# Mutations in a Nanobody Against an N-Acetyltransferase from Microbacteriaceae

Target, an N-acetyltransferase from Microbacteriaceae: MSTMIRNEPGQNRYTIALDDQVAGFADYRLEGSRIVFTRTEVDPRRRKAGLAGALVEYALDDVRTSSALTVVPQCTFVAHFIDAHPDYQELVDRG

Starting nanobody, numbered sequentially like the target: DVQLVESGGGVVQPGGSLRLSCVASGYTSSIFLIGWYRQAPGKEREKVAHIYNDGKIVYADSAKGRFTISRDESKNTVYLQMNSLRPEDTAAYYCRAFSFRDAEYYWGQGTLVTVSS

This is the structural model for those sequences.
Amino acid sequence: MSTMIRNEPGQNRYTIALDDQVAGFADYRLEGSRIVFTRTEVDPRRRKAGLAGALVEYALDDVRTSSALTVVPQCTFVAHFIDAHPDYQELVDRG
Amino acid sequence: DVQLVESGGGVVQPGGSLRLSCVASGYTSSIFLIGWYRQAPGKEREKVAHIYNDGKIVYADSAKGRFTISRDESKNTVYLQMNSLRPEDTAAYYCRAFSFRDAEYYWGQGTLVTVSS
């Protein structure tokens, strides 16, 4: 099984693919210096918190290392993830 | 499943260096993310550094410039080179990995690092 998480800027989302099939995504909207995470979905059969958590962790790490964007956690899953992992709060506080 | 075994901890004076190793075994081909957390007495466990299977590396602010994570895939081993150690780096250091196959995080048992005069 091959697994890949990547930013798909042409579709404004981070995707997780298993054996080259998309199994989930984290949608975002860019607003100037802000990245607004609007929706997180994972294949219902694979809704273990681990997959969605790994997707969001990768996305937040990518924002941290590859940009100066401020994160707006409009999506409740992303908001809860940040609450549970306080070291990502700095991305919300960048503004 | 995945097993993680850390080594390389010890007692060192401020300004000293240590190199931690984490050897992964089991179904290691499914590891997406592997790296290091630490927990000082009375504190929450915090990220130190980790590396994704695509090569992306992330450091906590407290580690940047002093610590280096690296991977030797032929040995299924991840290293943390810690330089310019300070008393506040004293903690148990844990290896953590995420397996896509299991959709689970795995932790090692930890290796103790003590920085004191």

The complexes described here are computed models, and every verdict on binding is a prediction drawn from a modelled interface score, not a measurement.

1. The first mutant carries K to N at position 56 in CDR2 and R to N at position 96 in CDR3. In the starting design, K56 packs on the target's Y58 and D62 and forms a salt bridge with D62, while R96 forms a salt bridge with the target's E57. Computationally, the binder carrying both mutations binds far less favorably than the working design, which stays as it is. The model finds no dependable placement for the mutant, so its new contacts cannot be read. Asparagine is shorter than either original residue and carries no charge, a plausible handicap beside acidic target residues, though the two mutations are not separated.

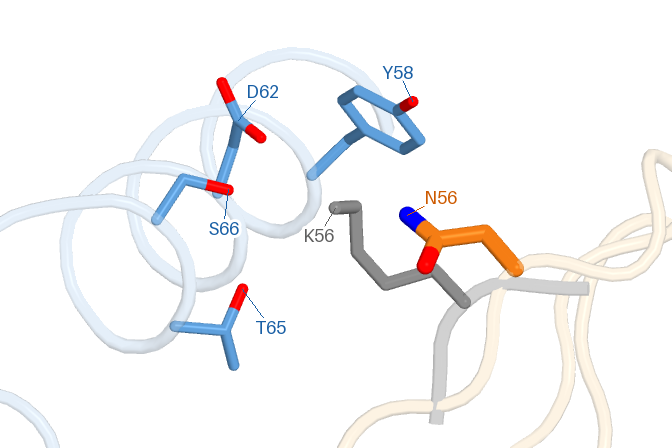
K to N at position 56, with the old side chain in gray, the new one in orange and the target's Y58, D62, T65 and S66 in blue. In every panel, a dashed line is a polar contact in that particular model; the text counts only contacts that most of the models share.

2. The next mutant combines D to N at position 54 and V to P at position 58, both in CDR2, with D to Y at position 102 and Y to G at position 105, both in CDR3. Here D54 hydrogen-bonds to the target's Y58 and packs on it, V58 packs on the target's D61, D102 only grazes K48, and Y105 hydrogen-bonds to E57. Tried together, the four mutations make binding to the target drop sharply, per the model, and none is kept. The predicted complex is too uncertain to show what replaces the old contacts. Glycine has no side chain with which to keep the bond from Y105 to E57, which may be part of the loss.

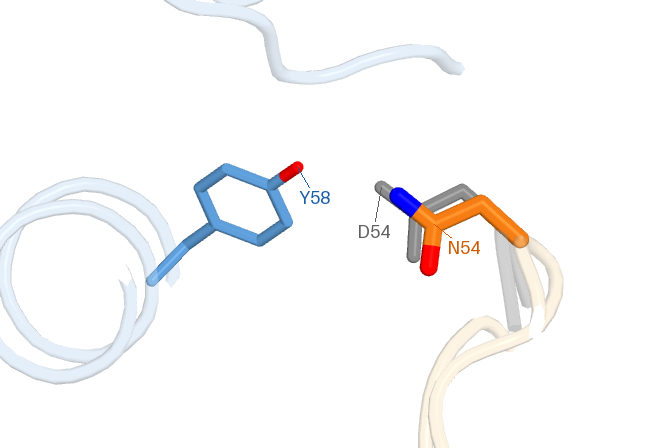
D to N at position 54, laid onto the earlier design's pose, near the target's Y58.

3. This mutant carries F to R at position 32 in CDR1, D to Y at position 54 and I to L at position 57 in CDR2, and D to S at position 102 in CDR3. F32 packs on the target's I5 and Y58, D54 again engages Y58, and I57 and D102 make only marginal contact with T65 and K48. The short version for these four mutations: likely much worse binding, and the working design is unchanged. Once more the model gives no trustworthy arrangement to inspect. Arginine puts a positive charge where a nonpolar ring had met I5, a likely mismatch, but the other three mutations could share the blame.

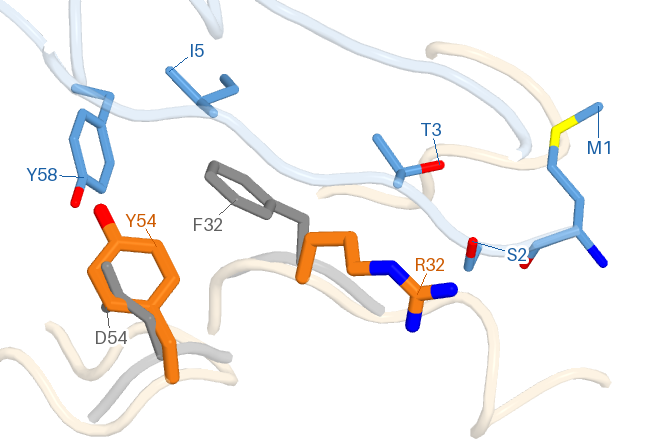
F to R at position 32 and D to Y at position 54, laid onto the earlier design's pose, near the target's M1, S2, T3, I5 and Y58.

4. Next come L to F at position 33 in CDR1 and three CDR3 mutations: F to V at position 98, F to W at position 100 and Y to G at position 105. L33 just brushes the target's E57. F98 packs on G50, L51 and A54, F100 packs on T3, I16 and L51, and Y105 hydrogen-bonds to E57. Computationally, this mutant compares very unfavorably with the working design and is dropped. Its pose is not reliable enough to reveal new contacts. Tryptophan is larger than phenylalanine and may crowd position 100, but the set does not isolate that effect.

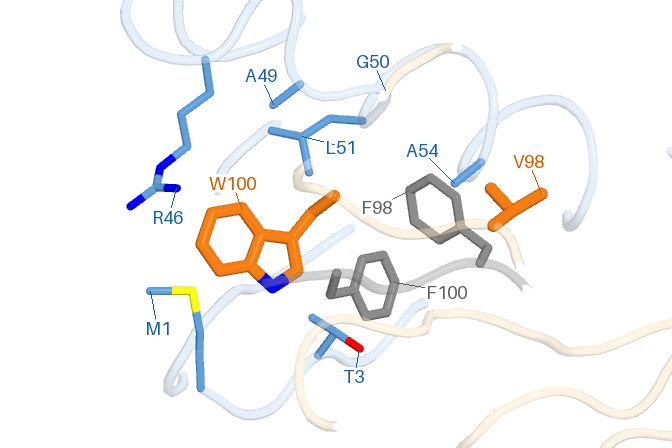
F to W at position 100 and F to V at position 98, near the target's M1, T3, R46, A49, G50, L51 and A54.

5. The fifth mutant has L to V at position 33 in CDR1, with H to Y at position 50 and Y to H at position 52 in CDR2. L33 is marginal, H50 hydrogen-bonds to the target's D61, and Y52 both packs on Y58 and D61 and hydrogen-bonds to D61. With all three in place, modelled binding to the target falls steeply, so the working design stands. No settled complex emerges from the prediction. Histidine has a smaller, more polar ring than tyrosine and may pack less well on Y58, though H50 changes at the same time.

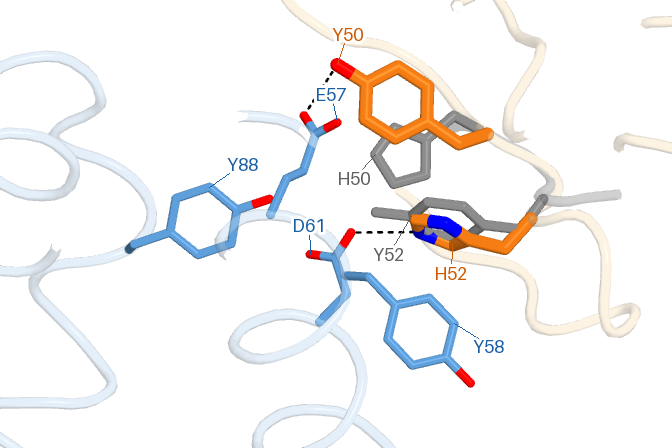
Y to H at position 52 and H to Y at position 50, near the target's E57, Y58, D61 and Y88.

6. Three mutations are joined here: K to M at position 56 in CDR2, with S to T at position 99 and F to V at position 100 in CDR3. K56 has its packing on the target's Y58 and D62 and its salt bridge with D62, S99 has no steady contact, and F100 packs on T3, I16 and L51. The short version for the trio: likely better binding, and all three are carried forward. M56 packs on Y58, D61 and D62, V100 packs on T3 and L18, and T99 still touches nothing steadily. Elsewhere, the binder's F32 gains packing on A54 and R101 on M1, while K47 loses its salt bridge with D61 and R96 its bridge with E57. Methionine is long and nonpolar, which probably suits the ring of Y58, but its share of the gain is not isolated.

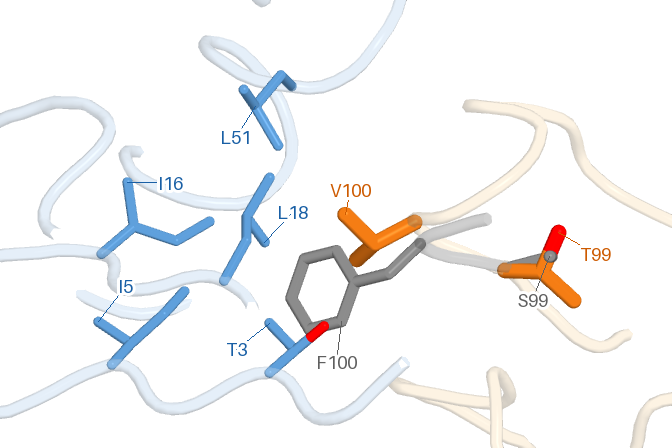
F to V at position 100 and S to T at position 99, near the target's T3, I5, I16, L18 and L51.

7. Built on that design, the next mutant carries D to G at position 54 and V to L at position 58 in CDR2, plus V to W at position 100 and Y to Q at position 105 in CDR3. D54 bonds to and packs on the target's Y58, V58 packs on D61, V100 packs on T3 and L18, and Y105 now only skims E57. Computationally, the binder carrying these mutations fares far worse than the working design, and all four are discarded. The model cannot place it with confidence. Tryptophan is much bulkier than valine and may not be accommodated beside T3 and L18, although three other changes accompany it.

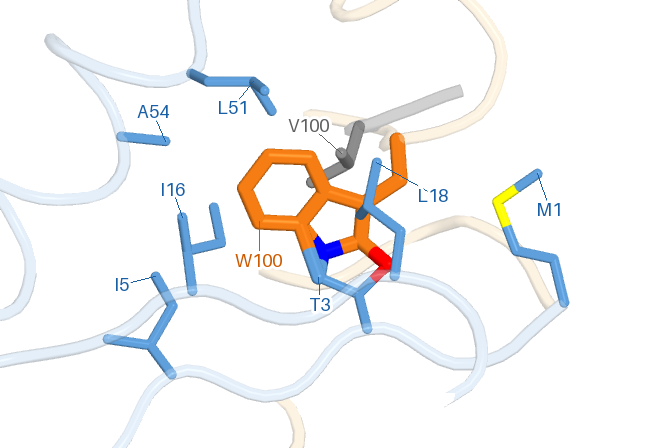
V to W at position 100, near the target's M1, T3, I5, I16, L18, L51 and A54.

8. This mutant pairs F to M at position 32 in CDR1 with F to Y at position 98 in CDR3. F32 now packs on the target's T3, I5, A54 and Y58, and F98 packs on G50 and A54. Tried as a pair, they make binding drop, per the model, and the working design is retained. M32 keeps only the packing on I5. Y98 still packs on G50 and A54 and adds a side-chain hydrogen bond to the backbone of G50. The binder's R96 regains its salt bridge with E57, while R101 loses a hydrogen bond from its backbone to K48. With contacts both gained and lost, the model does not show which change costs most.

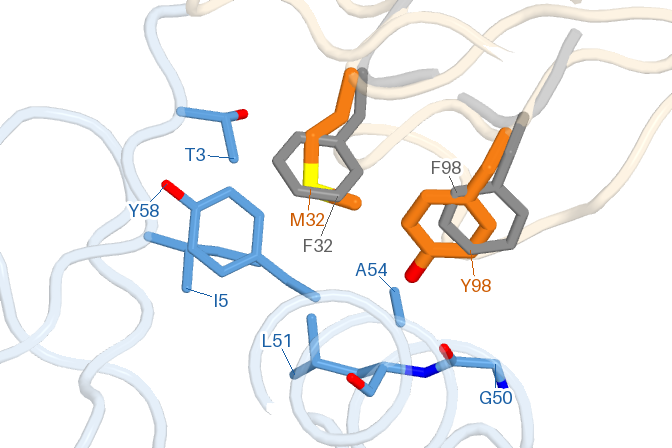
F to M at position 32 and F to Y at position 98, near the target's T3, I5, G50, L51, A54 and Y58.

9. Three CDR2 mutations follow: Y to I at position 52, I to V at position 57 and V to I at position 58. Y52 packs on the target's Y58 and D61 and hydrogen-bonds to D61, I57 lightly meets T65, and V58 packs on D61. The short version for this CDR2 set: likely much worse binding, with nothing carried forward. The resulting pose is too doubtful to interpret. Isoleucine's side chain cannot form a hydrogen bond, so the link from Y52 to D61 has no direct substitute, which may contribute.

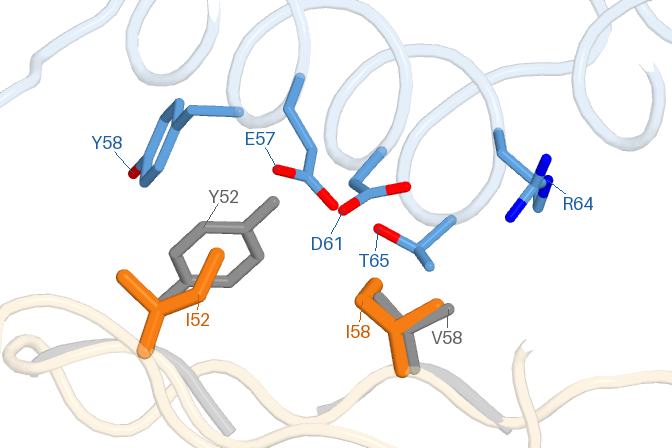
Y to I at position 52 and V to I at position 58, near the target's E57, Y58, D61, R64 and T65.

10. Here M to K at position 56 in CDR2 and V to F at position 100 in CDR3 restore the starting residues at both positions, while T99 remains. M56 packs on the target's Y58, D61 and D62, and V100 on T3 and L18. Computationally, the binder carrying both reversions compares unfavorably with the working design, which keeps M56 and V100. K56 recovers its salt bridge with D62 and packs on Y58 and D62, F100 packs on M1 and T3, and the binder's R96 again bridges E57. R101 loses its packing on M1. The restored charge pairs evidently do not rescue the prediction; the larger phenylalanine may fit less well, but the pair is not separated.

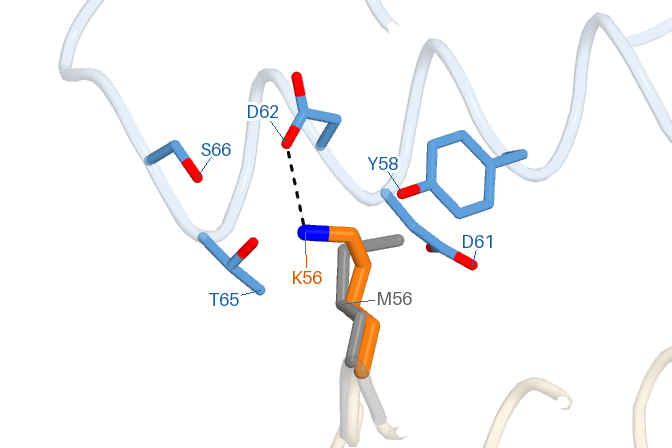
M to K at position 56, near the target's Y58, D61, D62, T65 and S66.

11. Two CDR1 mutations come next: F to V at position 32 and L to V at position 33. F32 packs on the target's T3, I5, A54 and Y58, whereas L33 has only slight contact with E57. With the pair in place, binding to the target rises, per the model, and both valines join the working design. V32 packs on M4 and I5, and V33 has no steady contact. In CDR3, R96 regains its salt bridge with E57, F98 adds packing on L51 and V100 on I16, while R101 loses its packing on M1 and its backbone hydrogen bond to K48. The smaller valine at position 32 may leave room for the CDR3 contacts, an inference the paired change cannot confirm.

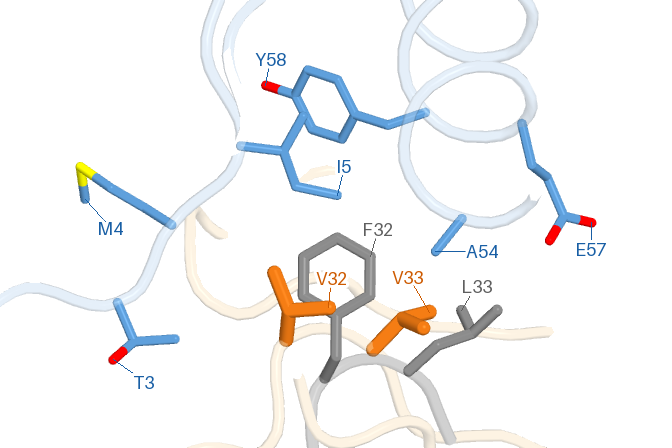
F to V at position 32 and L to V at position 33, near the target's T3, M4, I5, A54, E57 and Y58.

12. The next mutant has N to G at position 53 and D to Y at position 54 in CDR2, with F to V at position 98 and R to H at position 101 in CDR3. N53's side chain hydrogen-bonds to the backbone of the target's T3, D54 bonds to and packs on Y58, F98 packs on G50, L51 and A54, and R101 packs on L18. The short version for this set: likely much worse binding, so the working design is unaltered. The prediction offers no credible set of new contacts. Glycine cannot replace N53's side-chain bond to T3, one possible cause among four changes.

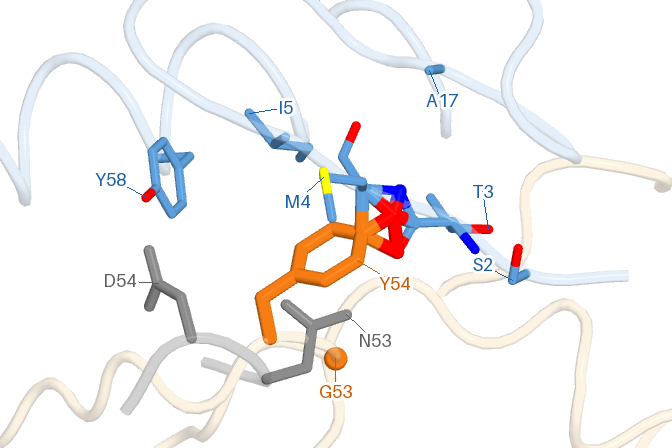
D to Y at position 54 and N to G at position 53, near the target's S2, T3, M4, I5, A17 and Y58.

13. Two CDR3 mutations are paired: F to W at position 98 and A to V at position 103. F98 packs on the target's G50, L51 and A54, and A103 on K48 and L51. Computationally, this mutant binds far less favorably than the working design, and neither change is kept. Yet the modelled complex retains those contacts: W98 adds packing on I16 and V103 on G50, with only R101's packing on L18 lost. The contact pattern does not explain so large a drop.

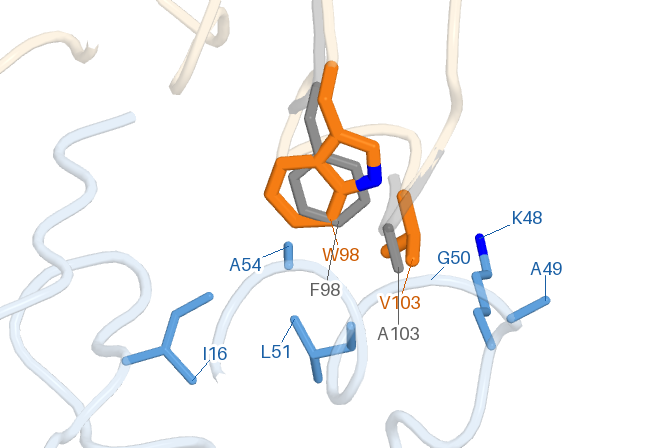
F to W at position 98 and A to V at position 103, near the target's I16, K48, A49, G50, L51 and A54.

14. This mutant carries V to N at position 32 in CDR1, with V to K at position 100 and A to D at position 103 in CDR3. V32 packs on the target's M4 and I5, V100 on T3, I16 and L18, and A103 on K48 and L51. Tried together, they send binding sharply down, per the model, leaving the working design in place. No reliable pose remains to compare. Polar or charged groups now stand where small nonpolar ones had met largely nonpolar neighbors, a likely mismatch, though no single position can be blamed.

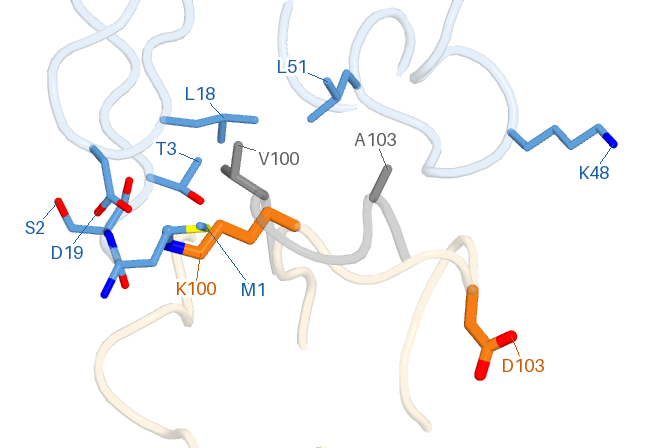
V to K at position 100 and A to D at position 103, near the target's M1, S2, T3, L18, D19, K48 and L51.

15. Next are H to R at position 50, D to W at position 54 and M to D at position 56, all in CDR2, with V to I at position 100 in CDR3. H50 hydrogen-bonds to the target's D61, D54 engages Y58, M56 packs on Y58, D61, D62 and T65, and V100 packs on T3, I16 and L18. The short version for the four: likely much worse binding, and none is adopted. R50 gains salt bridges with E57 and D61, and W54 packs on T3, M4, I5 and Y58. D56 has only a hydrogen bond to Y58, and I100 packs on M1 and L18. The binder's K47 exchanges its salt bridge with E57 for one with D61 and comes near the like-charged R64; Y52 loses its hydrogen bond to D61, and V32 its packing on I5. Aspartate at position 56 places a negative charge in an acidic neighborhood, a probable penalty that the new contacts may not offset.

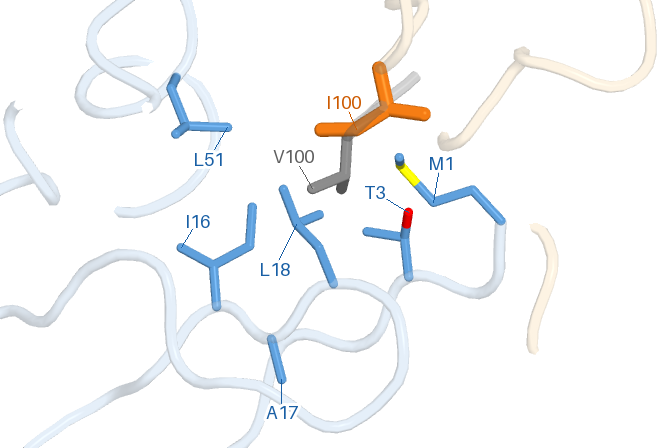
V to I at position 100, near the target's M1, T3, I16, A17, L18 and L51.

16. The last mutant combines S to D at position 30 and I to V at position 34 in CDR1, V to Q at position 58 in CDR2, and F to G at position 98 in CDR3. S30 grazes the target's T3 and L18, I34 has no steady contact, V58 packs on D61, and F98 packs on G50, L51 and A54. Computationally, the binder carrying all four compares favorably with the working design, and all are kept. The pose shifts. Q58 packs on D61 and R64, D30 only skims M1, and neither V34 nor G98 has a steady contact. The binder's K47 trades its salt bridge with E57 for bridges with D61 and D87, despite lying near R64, while V32 loses packing on I5 and V100 on I16. Glutamine's polar side chain plausibly suits charged D61 and R64, but the gain belongs to the set.

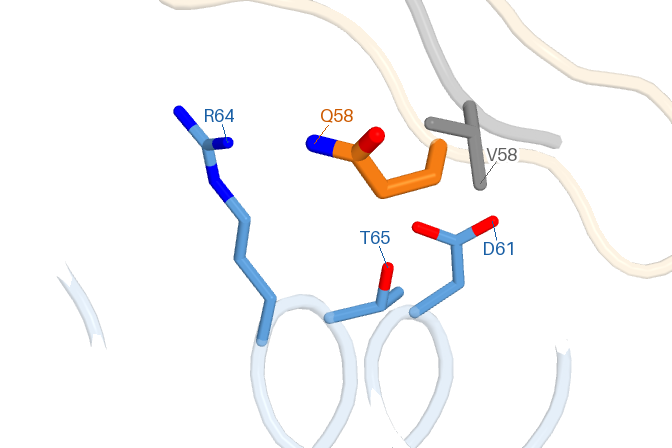
V to Q at position 58, near the target's D61, R64 and T65.

The overall best is this last working design, with D30, V32, V33, V34, M56, Q58, G98, T99 and V100 in place of the starting residues. It is predicted to bind far better than the starting nanobody.

Final nanobody: DVQLVESGGGVVQPGGSLRLSCVASGYTSDIVVVGWYRQAPGKEREKVAHIYNDGMIQYADSAKGRFTISRDESKNTVYLQMNSLRPEDTAAYYCRAGTVRDAEYYWGQGTLVTVSS

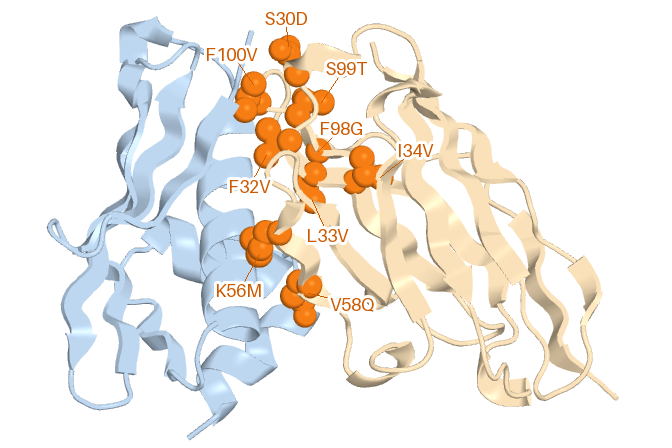
The whole final complex, with the target in pale blue, the binder in pale orange and the side chains that differ from the start as orange spheres.

What this target wants from a binder, so far as the predictions show, is a CDR2 that meets its Y58 and acidic residues, and a CDR3 that lies compactly against the stretch from A49 to L51. In CDR2, the predictions favor keeping H50, Y52, N53 and D54, which engage E57, D61, Y58 and the backbone of T3. Every mutant altering any of them scores far worse, though always with other changes present. Position 56 seems to want a long, nonpolar side chain such as methionine; short asparagine and acidic aspartate appear only in failing sets. At position 58, polar glutamine belongs to a favored set, while proline, leucine and isoleucine do not.

In CDR1, valine at position 32 is favored alongside V33, whereas arginine, asparagine and methionine appear in weaker mutants. In CDR3, position 100 appears to want compact valine, not tryptophan, lysine or even isoleucine, and Y105, which contacts E57 and H85 in the final model, is best left alone. Position 98 warns against simple rules: valine, tyrosine and tryptophan all accompany losses, yet glycine accompanies a gain once the pose shifts. Basic K47 and R96 face acidic target residues and are sensible to keep, but added salt bridges alone do not ensure a better prediction. Because the mutations always come in groups, each of these preferences remains provisional until tested singly.